Side-chain swaps in a nanobody designed against Winkia ribonuclease P protein

The target is the protein component of ribonuclease P from Winkia, part of the enzyme that trims the 5′ ends of precursor tRNAs. The site in question combines an exposed β-strand edge, the face of a neighbouring helix and the N-terminal end of the chain shown.

Target sequence: MVDPADFTTAIKGVRGATKQMVVHMSDQSDTSTLVGFIVPKKVFPHAVDRNLVKRRLRHLMASRLEQIEGRKVAIRVLPGIRGVSFHALEESLDLAIVKACKKVGQQ

The binder is a nanobody (VHH) of 123 residues.

Starting design: QLQLQESGPGLVKPSETLSLTCTVSGGSITNPNDFWGWIRQPPGKGLEWIGHISYSGIALYNPSLENRVTISVDTSKNQFSLKLSSVTAADTAVYYCARYKRDIELSTLQLVRGQGTLVTVSS

Here is the predicted structure of the unmutated complex.
Amino acid sequence: MVDPADFTTAIKGVRGATKQMVVHMSDQSDTSTLVGFIVPKKVFPHAVDRNLVKRRLRHLMASRLEQIEGRKVAIRVLPGIRGVSFHALEESLDLAIVKACKKVGQQ
Amino acid sequence: QLQLQESGPGLVKPSETLSLTCTVSGGSITNPNDFWGWIRQPPGKGLEWIGHISYSGIALYNPSLENRVTISVDTSKNQFSLKLSSVTAADTAVYYCARYKRDIELSTLQLVRGQGTLVTVSS
């Protein structure tokens, strides 16, 4: 079960988007660092596909949590993620994080 | 409540091996949903991920450091460790041990870190 307050905090923040995903990032810094993954059934109707993309994104974020230190982050996949290679997924994630981080400084 | 405590020498000579231990208390290192790692912060710079390891010994390292770094786990002592060889002044930093708490059902990943320990590389 996902803590609704943590997702609400992230979604109310800034966002960095690519064709593959939206990175929502809390605008205020906090003592905790958390990332959650939102894979809508509309984007992936089958549970095995949803679990696979969650696992790939979780793996990539395990080495990137220091980049979002003190933030609540929610990563929501978009239809453009379908069929992309792991390398393309990694590039898209890094770009979305950079875009979100830039917007924290502009609000 | 689970706690992480770094220990080891605060001063290391150049070319030698930096060695730190993280003692886990208030919880078990053998949880299959967790992995354990090291992060550092050089003076005036941002945080740098060093690597992490599962309790069963599967490790992943920052490519920039992987030829000098080893992370190990000792389940009998509820500890994990960092060894960084051939250190230079550039390795001076506050070193943090960290718990990566994975919740597969909630689809979340959380970082919980220790208080950190300063390691100075100097003659």
């Amino acid at each position: 079960m996902v803590d609704p307050a943590d997702f609400t905090t992230a979604i109310k923040g800034v966002r960095g988007a690519t064709k593959q995903m939206v990175v929502h990032m809390s605008d205020q810094s906090d003592t905790s660092t958390l990332v959650g993954f939102i894979v809508p059934k509309k984007v992936f109707p089958h549970a095995v596909d949803r679990n696979l993309v969650k696992r790939r994104l979780r793996h990539l974020m395990a080495s990137r949590l220091e980049q979002i230190e003190g933030r609540k982050v929610a990563i929501r996949v978009l239809p453009g993620i379908r069929g992309v290679s792991f390398h393309a997924l990694e590039e898209s994630l890094d770009l979305a994080i950079v875009k979100a981080c830039k917007k924290v400084g502009q609000q | 409540q689970l706690q992480l405590q770094e220990s080891g020498p605060g001063l290391v000579k150049p070319s030698e091996t930096l060695s730190l231990t993280c003692t886990v208390s208030g919880g078990s290192i053998t949880n299959p949903n967790d992995f354990w790692g090291w992060i550092r912060q050089p003076p005036g710079k941002g945080l740098e991920w060093i690597g992490h390891i599962s309790y069963s010994g599967i490790a992943l390292y920052n490519p920039s450091l992987e030829n000098r770094v080893t992370i190990s786990v000792d389940t009998s002592k509820n500890q994990f460790s960092l060894k960084l060889s051939s250190v230079t002044a550039a390795d001076t930093a506050v070193y943090y041990c960290a718990r990566y708490k994975r919740d597969i059902e909630l689809s979340t990943l959380q970082l919980v870190r220790g208080q950190g320990t300063l390691v100075t590389v100097s003659s």

Residues are numbered sequentially along each chain, not by an antibody scheme. Every structure and outcome here is computed, with no affinity measurements behind it.

In the starting model, the binder's CDR3 loop runs along the target strand: its Ser107, Leu109 and Leu111 form backbone hydrogen bonds with target Phe37, Val35 and Thr33, respectively. Side chains from CDR3, CDR2 and the framework meet the target helix, which presents residues from Lys54 to Glu66, and binder Arg113 forms a salt bridge with target Glu69 just beyond it. Each step is made from the best design so far and judged against it.

1. Q: After His52→Ile, does the binder hold the target more or less avidly? A: Far less avidly, the prediction says. His52, in the binder's CDR2, rests against Ala62 on the target helix, and with isoleucine no reliable complex emerges. A flat, polar ring may fit here in a way that a branched hydrocarbon cannot. His52 stays.

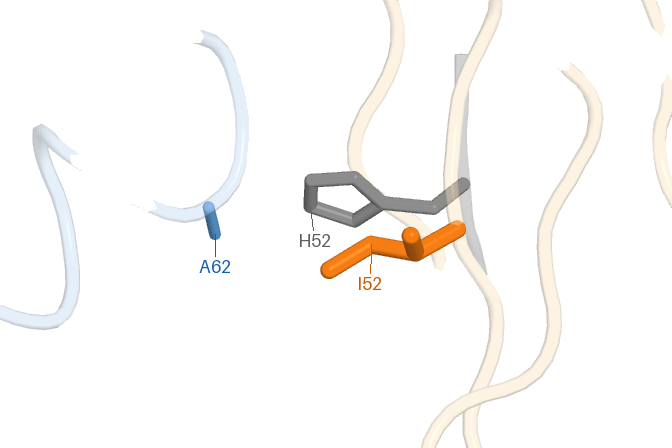
His52→Ile beside target Ala62, with the old side chain in gray, the new one in orange and the target in blue. The close-ups each come from a single predicted structure, whose polar contacts are dashed; only those that persist from model to model count as bonds in the text.

2. Q: Is the Leu111→Gln variant a stronger or weaker binder than the best design so far? A: A much weaker one, as modelled. Besides pairing with the strand, binder Leu111 lays its side chain against target Thr33 and Leu65. The glutamine variant cannot be placed with confidence, perhaps because an amide is a poor partner for the hydrophobic Leu65. The swap is dropped.

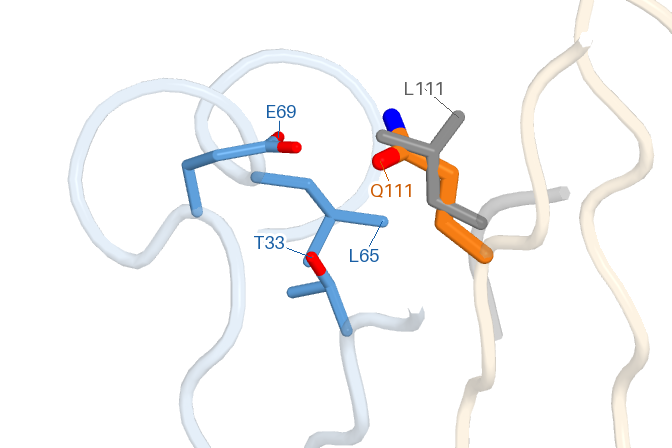
Leu111→Gln with target Thr33, Leu65 and Glu69.

3. Q: With Leu111→Ser, is binding tightened or loosened? A: Greatly loosened, by the look of the prediction. No dependable binding mode is found. Serine has the same backbone groups as leucine but is probably too short to cover target Thr33 and Leu65, which suggests that strand pairing needs side-chain support. Leucine is retained.

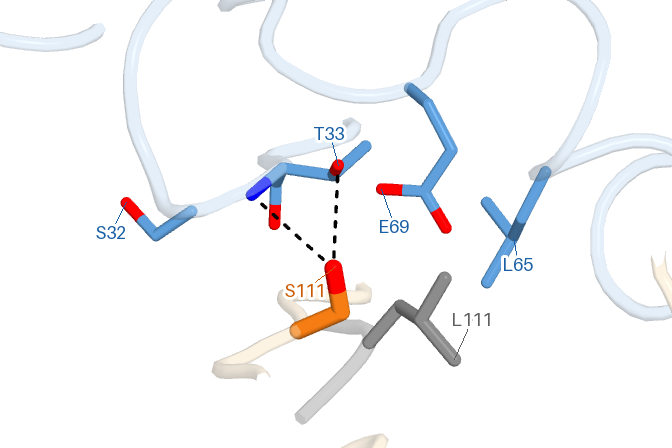
Leu111→Ser with target Ser32, Thr33, Leu65 and Glu69.

4. Q: Rate Thr108→Ser: helps, hurts, or neutral? A: It hurts predicted binding badly. Binder Thr108 only grazes target Leu34, Val35, Gly36 and Arg58, yet removing its methyl group leaves the complex uncertain. The contacts do not explain this, though threonine's β-branching may help hold CDR3 in an extended shape. Thr108 stays.

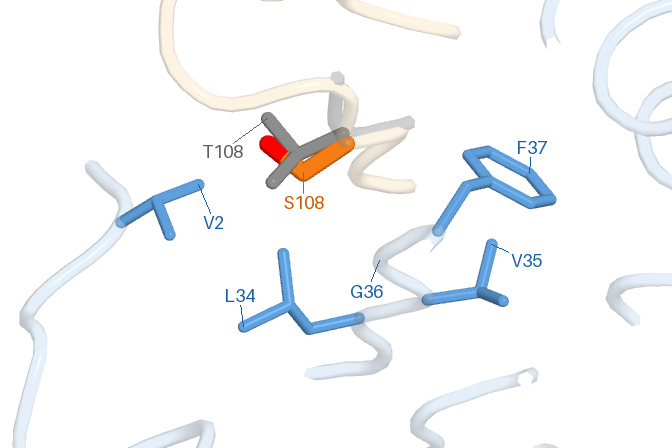
Thr108→Ser near target Val2 and the strand from Leu34 to Phe37.

5. Q: After Arg102→Tyr and Leu109→Val together, is binding more or less avid? A: Much less avid, as computed. Binder Arg102 lies against target Arg58 despite their shared positive charge, while binder Leu109 reaches Met61, Ala62 and Leu65 on the helix. The double variant has no convincing placement and is set aside. Valine may fall short of the helix, or tyrosine may fit poorly, but the two effects cannot be separated.

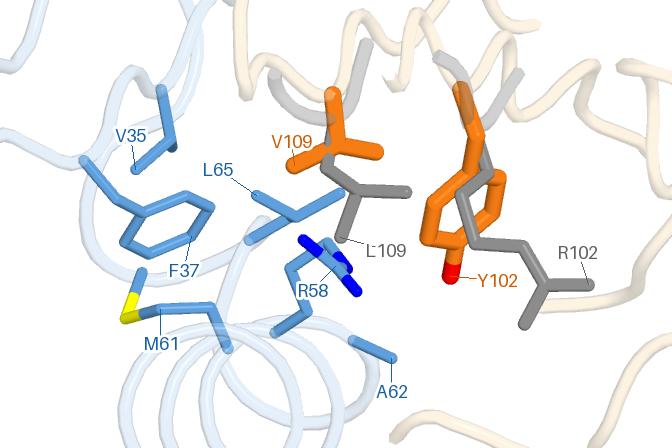
Arg102→Tyr and Leu109→Val with target Val35, Phe37, Arg58, Met61, Ala62 and Leu65.

6. Q: Which better describes the Ile104→Thr variant, a stronger binder or a weaker one? A: Neither; it is predicted to bind about equally well. Both side chains merely brush target Arg58, so this CDR3 position seems to have little need of a hydrophobic group. Binder Thr108 picks up contacts with target Val2 and Phe7, to no clear benefit, and the swap is not kept.

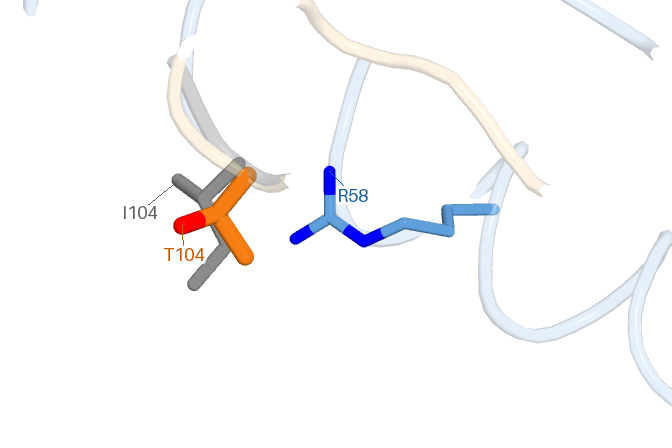
Ile104→Thr next to target Arg58.

7. Q: Does Leu106→Ser tighten or loosen binding? A: It loosens it sharply in the model. Binder Leu106 covers target Met1 and Val2, two hydrophobic residues at the start of the chain. With serine, the nanobody finds no well-defined position, plausibly because a small hydroxyl side chain cannot replace that cover. Leu106 stays.

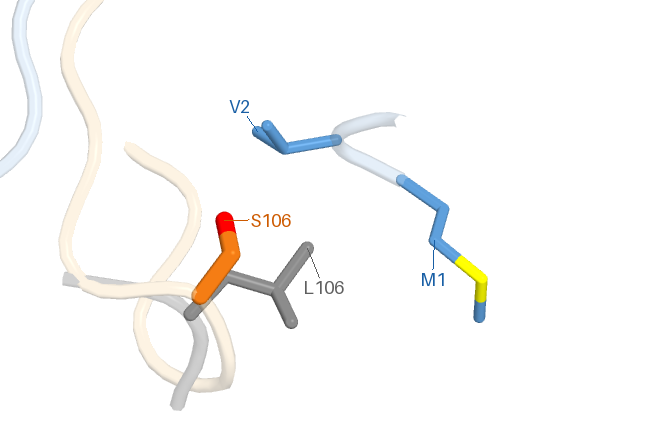
Leu106→Ser with target Met1 and Val2.

8. Q: Does Leu109→Tyr help, hurt, or make no difference? A: It is predicted to hurt a great deal. Binder Leu109 links both parts of the site, its backbone bonded to target Val35 and its side chain tucked against Met61, Ala62 and Leu65. Tyrosine yields no trustworthy complex and is dropped. Its large, polar-tipped ring probably overfills the space between strand and helix.

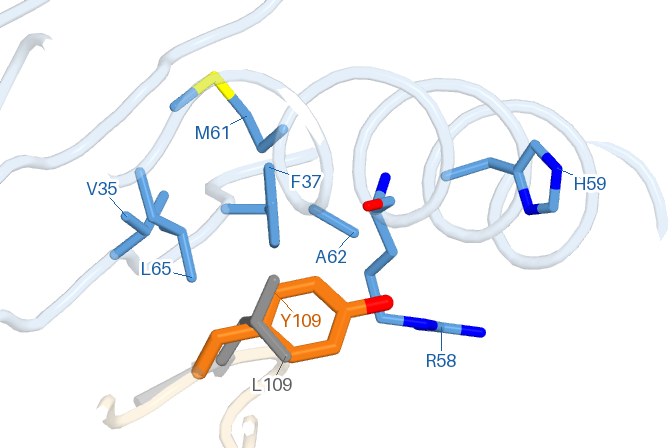
Leu109→Tyr among target Val35, Phe37, Arg58, Met61, Ala62 and Leu65.

9. Q: After Leu106→Met, does the nanobody bind more or less avidly? A: Apparently neither; predicted binding looks unchanged. Methionine keeps leucine's contact with target Val2 and loses the one with Met1, while binder Thr108 settles against target Val2 and Leu34. A flexible hydrophobic chain seems an adequate substitute, but with no clear gain, leucine remains.

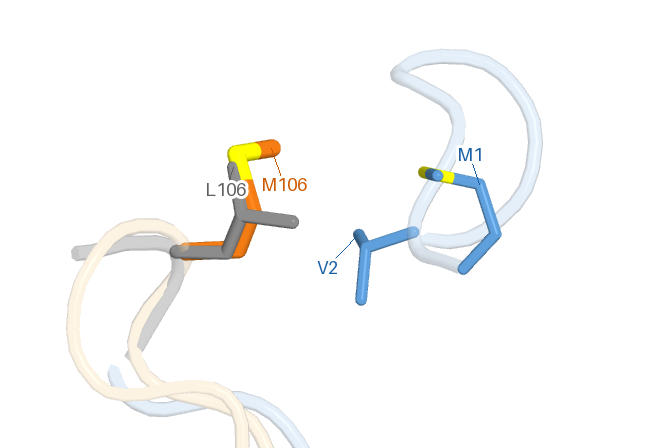
Leu106→Met with target Met1 and Val2.

10. Q: Does Leu106→Ile make a stronger binder or a weaker one? A: A far weaker one, by prediction. Leucine's contacts with target Met1 and Val2 give way to a complex too uncertain to read. Isoleucine matches leucine in size, and methionine is tolerated, so the likely trouble is shape: isoleucine branches right beside the backbone. The swap is discarded.

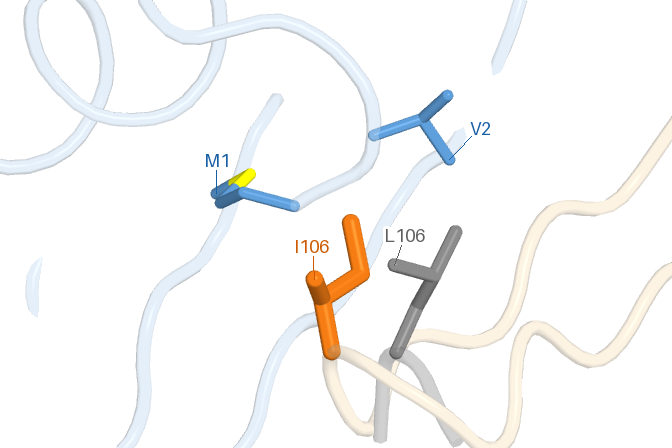
Leu106→Ile with target Met1 and Val2.

11. Q: With His52→Leu, is the hold on the target tightened or loosened? A: Loosened a great deal, the model suggests. As with isoleucine, replacing the ring that meets target Ala62 leaves no credible arrangement of the two proteins. Two differently branched aliphatic residues fare alike, which points to histidine's flatness or polarity as the useful feature. His52 is retained.

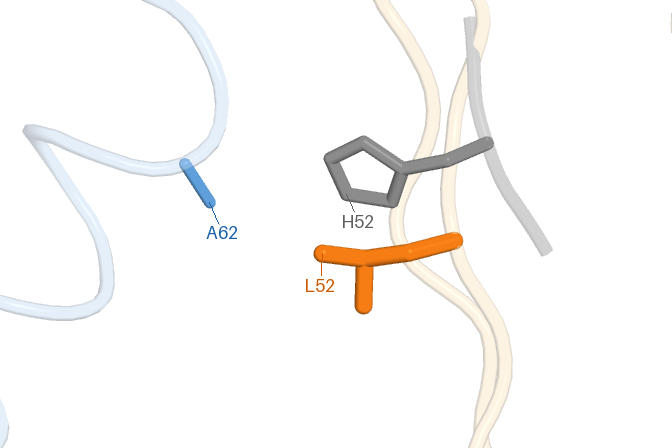
His52→Leu beside target Ala62.

12. Q: Rate Gln110→Ile: helpful, harmful, or neutral? A: Very harmful to predicted binding. Binder Gln110 lies against target Leu34, which might seem a natural partner for isoleucine, yet the variant cannot be reliably positioned. That contact does not explain the loss, although a partly exposed position might prefer a polar side chain. The starting design remains the best so far.

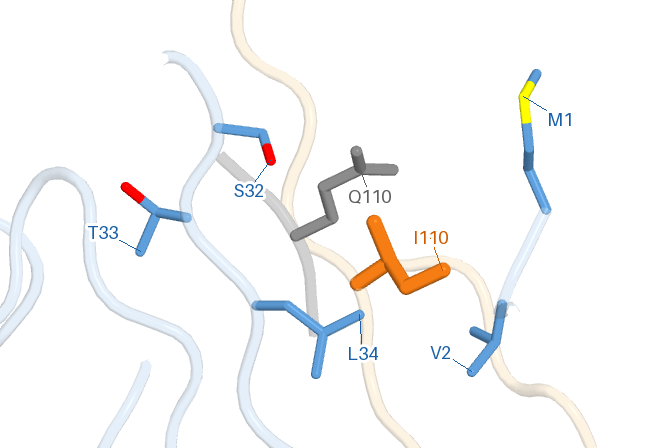
Gln110→Ile with target Met1, Val2, Ser32, Thr33 and Leu34.

13. Q: After Leu111→Tyr, is the target bound more or less avidly? A: More avidly, it seems from the prediction. Tyrosine preserves the backbone bond to target Thr33 and the packing against Thr33 and Leu65, and it also reaches Glu69, touching it and forming a hydrogen bond. Binder Thr108 gains contacts with target Val2 and Leu34. The ring appears to do leucine's hydrophobic job while the hydroxyl adds a polar anchor. Tyr111 is carried forward.

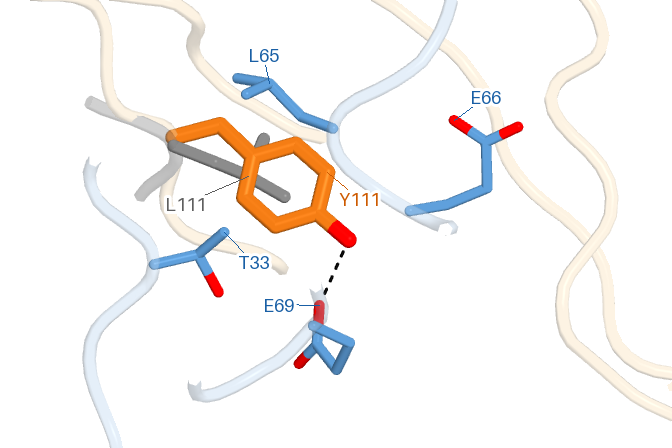
Leu111→Tyr with target Thr33, Leu65, Glu66 and Glu69.

14. Q: Is the Tyr100→Ile variant stronger or weaker than the best design so far? A: Weaker, as computed. Isoleucine still meets target Leu65, as tyrosine does, but Phe35 in the binder's CDR1 loses its contact with target Ala62. The tyrosine ring may therefore help arrange neighbouring binder residues against the helix. Tyr100 stays.

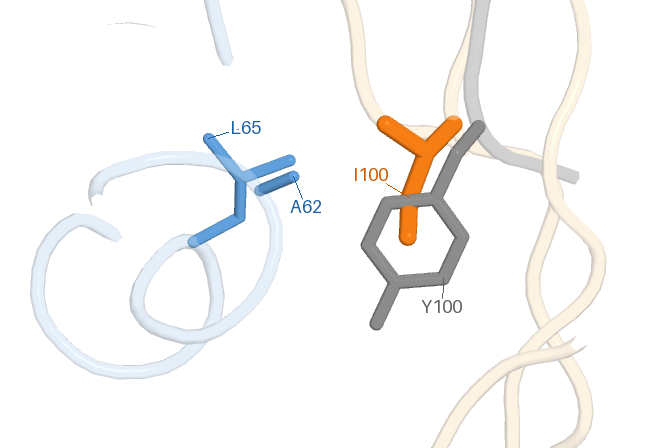
Tyr100→Ile with target Ala62 and Leu65.

15. Q: With Tyr100→Gly, does binding tighten or loosen? A: It is predicted to loosen severely. Without a side chain, binder position 100 loses target Leu65 and makes no consistent contact in its place. Glycine probably leaves a gap and may also make the base of CDR3 more flexible. The swap is dropped.

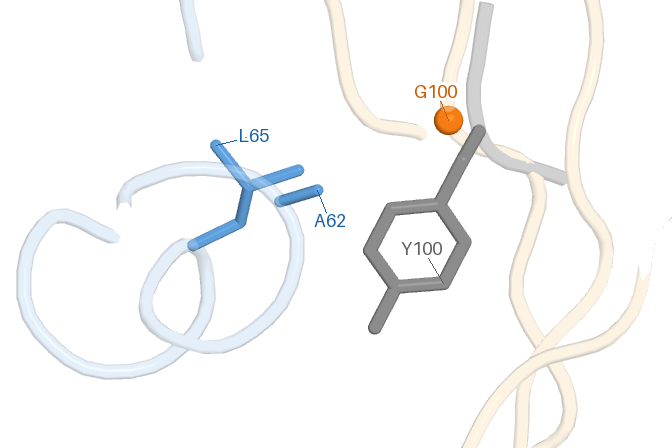
Tyr100→Gly with target Ala62 and Leu65.

16. Q: Rate Tyr100→Leu plus Ile104→Val: helps, hurts, or neutral? A: The pair hurts modelled binding heavily. Beforehand, binder Tyr100 presses on target Leu65 and binder Ile104 skims target Arg58; afterwards, the complex is too uncertain to assign contacts. Earlier steps make the lost ring the likelier cause, but neither swap is tested alone. Neither is kept.

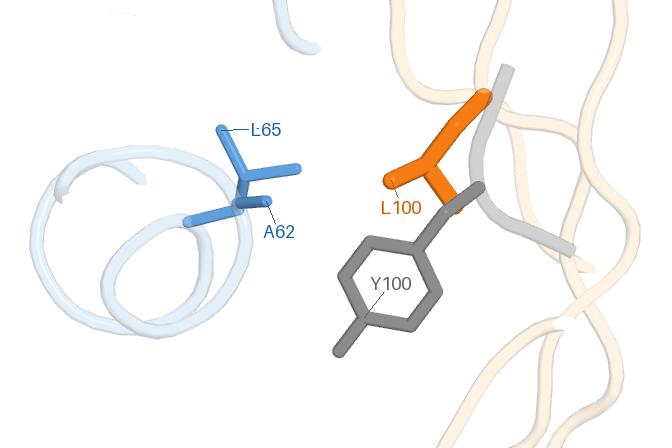
Tyr100→Leu with target Ala62 and Leu65.

17. Q: After Gln110→Arg, does the binder engage the target more or less avidly? A: More avidly, according to the model. Arginine keeps glutamine's contact with target Leu34 and adds a hydrogen bond to the backbone of target Met1. Its longer chain presumably lets it lie along the leucine while its polar tip reaches the chain's end. Arg110 joins Tyr111 in the best design so far.

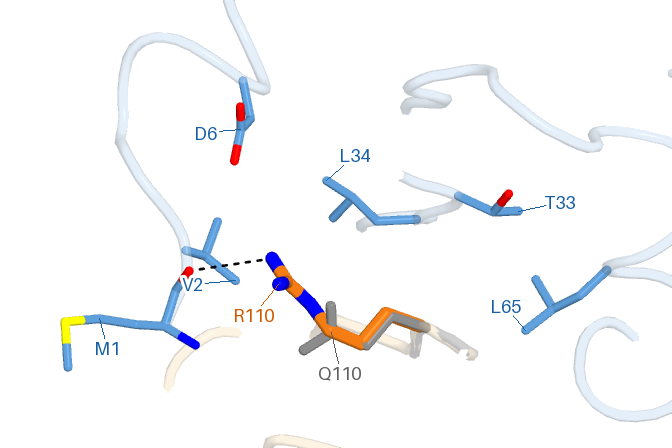
Gln110→Arg with target Met1, Val2, Asp6, Thr33 and Leu34.

18. Q: Do Leu60→Tyr and Arg110→Ser together give a stronger binder or a weaker one? A: A stronger one, by prediction. In the binder's CDR2, Leu60 hardly reaches target His59, whereas tyrosine packs against it. Binder Ser110 still touches target Leu34 but gives up the hydrogen bond to Met1. The new contact between rings may outweigh that loss, or serine may suit the position in its own right; this step cannot assign the credit. Both swaps are carried forward.

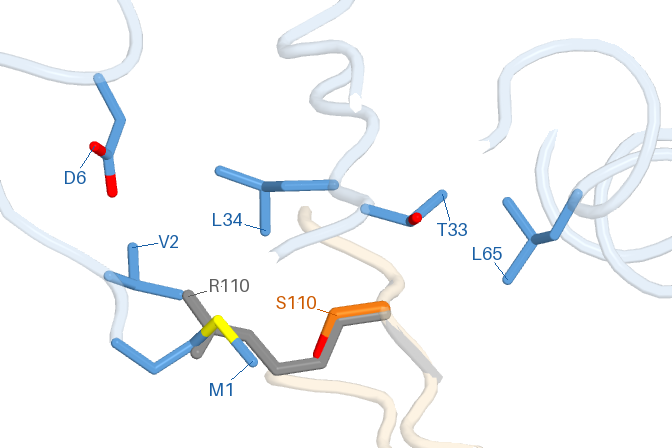
Arg110→Ser with target Met1, Val2, Asp6, Thr33 and Leu34.

19. Q: With Tyr111→Ser, is binding tightened or loosened? A: Greatly loosened, going by the prediction. Serine keeps the backbone bond to target Thr33 but loses the packing against Thr33, Leu65 and Glu69, along with the hydrogen bond to Glu69. As in step 3, backbone pairing seems insufficient without a substantial side chain. Tyr111 stays.

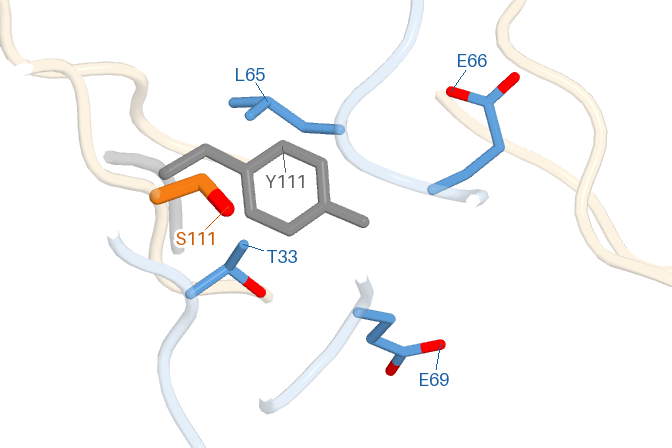
Tyr111→Ser with target Thr33, Leu65, Glu66 and Glu69.

The best design overall comes from step 18 and differs from the start by Leu60→Tyr, Gln110→Ser and Leu111→Tyr. It is predicted to bind far better than the starting design, and its interface is modelled with confidence.

Final design: QLQLQESGPGLVKPSETLSLTCTVSGGSITNPNDFWGWIRQPPGKGLEWIGHISYSGIAYYNPSLENRVTISVDTSKNQFSLKLSSVTAADTAVYYCARYKRDIELSTLSYVRGQGTLVTVSS

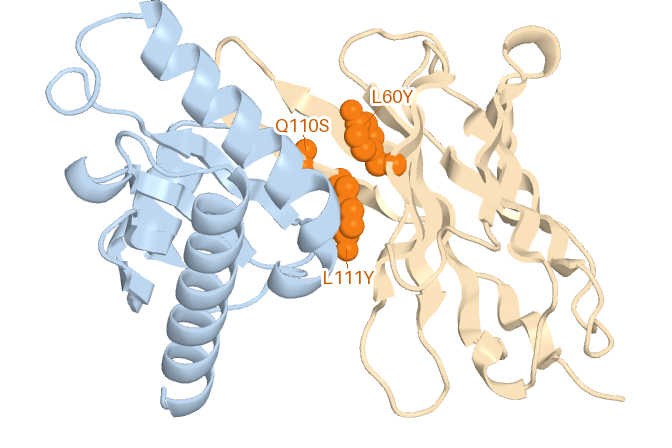
The whole final complex, with the target in pale blue, the binder in pale orange and the side chains that differ from the start as orange spheres.

So what does this target want from a binder? The predictions favor a CDR3 that pairs with the target strand through the backbones of positions 107, 109 and 111 while its side chains reach the helix. Leucine suits 109, where it meets target Val35, Arg58, Met61, Ala62 and Leu65. Tyrosine is the best residue tried at 111, covering target Thr33 and Leu65 and hydrogen bonding to Glu69. Along the same stretch, the models prefer leucine or methionine at 106 against target Val2, threonine at 108, and a polar residue at 110. There, arginine beats glutamine, while serine is tested only alongside Tyr60.

Along the helix, the favored design presents rings: binder His52 and Phe35 on target Ala62, binder Tyr100 on target Leu65, and binder Tyr60 on target His59. It also keeps the hydrogen bond from binder Ser107 to target Lys54 and the salt bridge from binder Arg113 to target Glu69, though no swap tests either. Position 104 lies at the margin and accepts threonine.

The predictions argue against aliphatic replacements for binder His52 or Tyr100, glycine at 100, serine at 106, 108 or 111, glutamine at 111, isoleucine at 106 or 110, and tyrosine at 109. Hydrophobic character alone is a poor guide to this site: the favored side chains appear to match the local shape and offer polar groups where the target has a partner for them.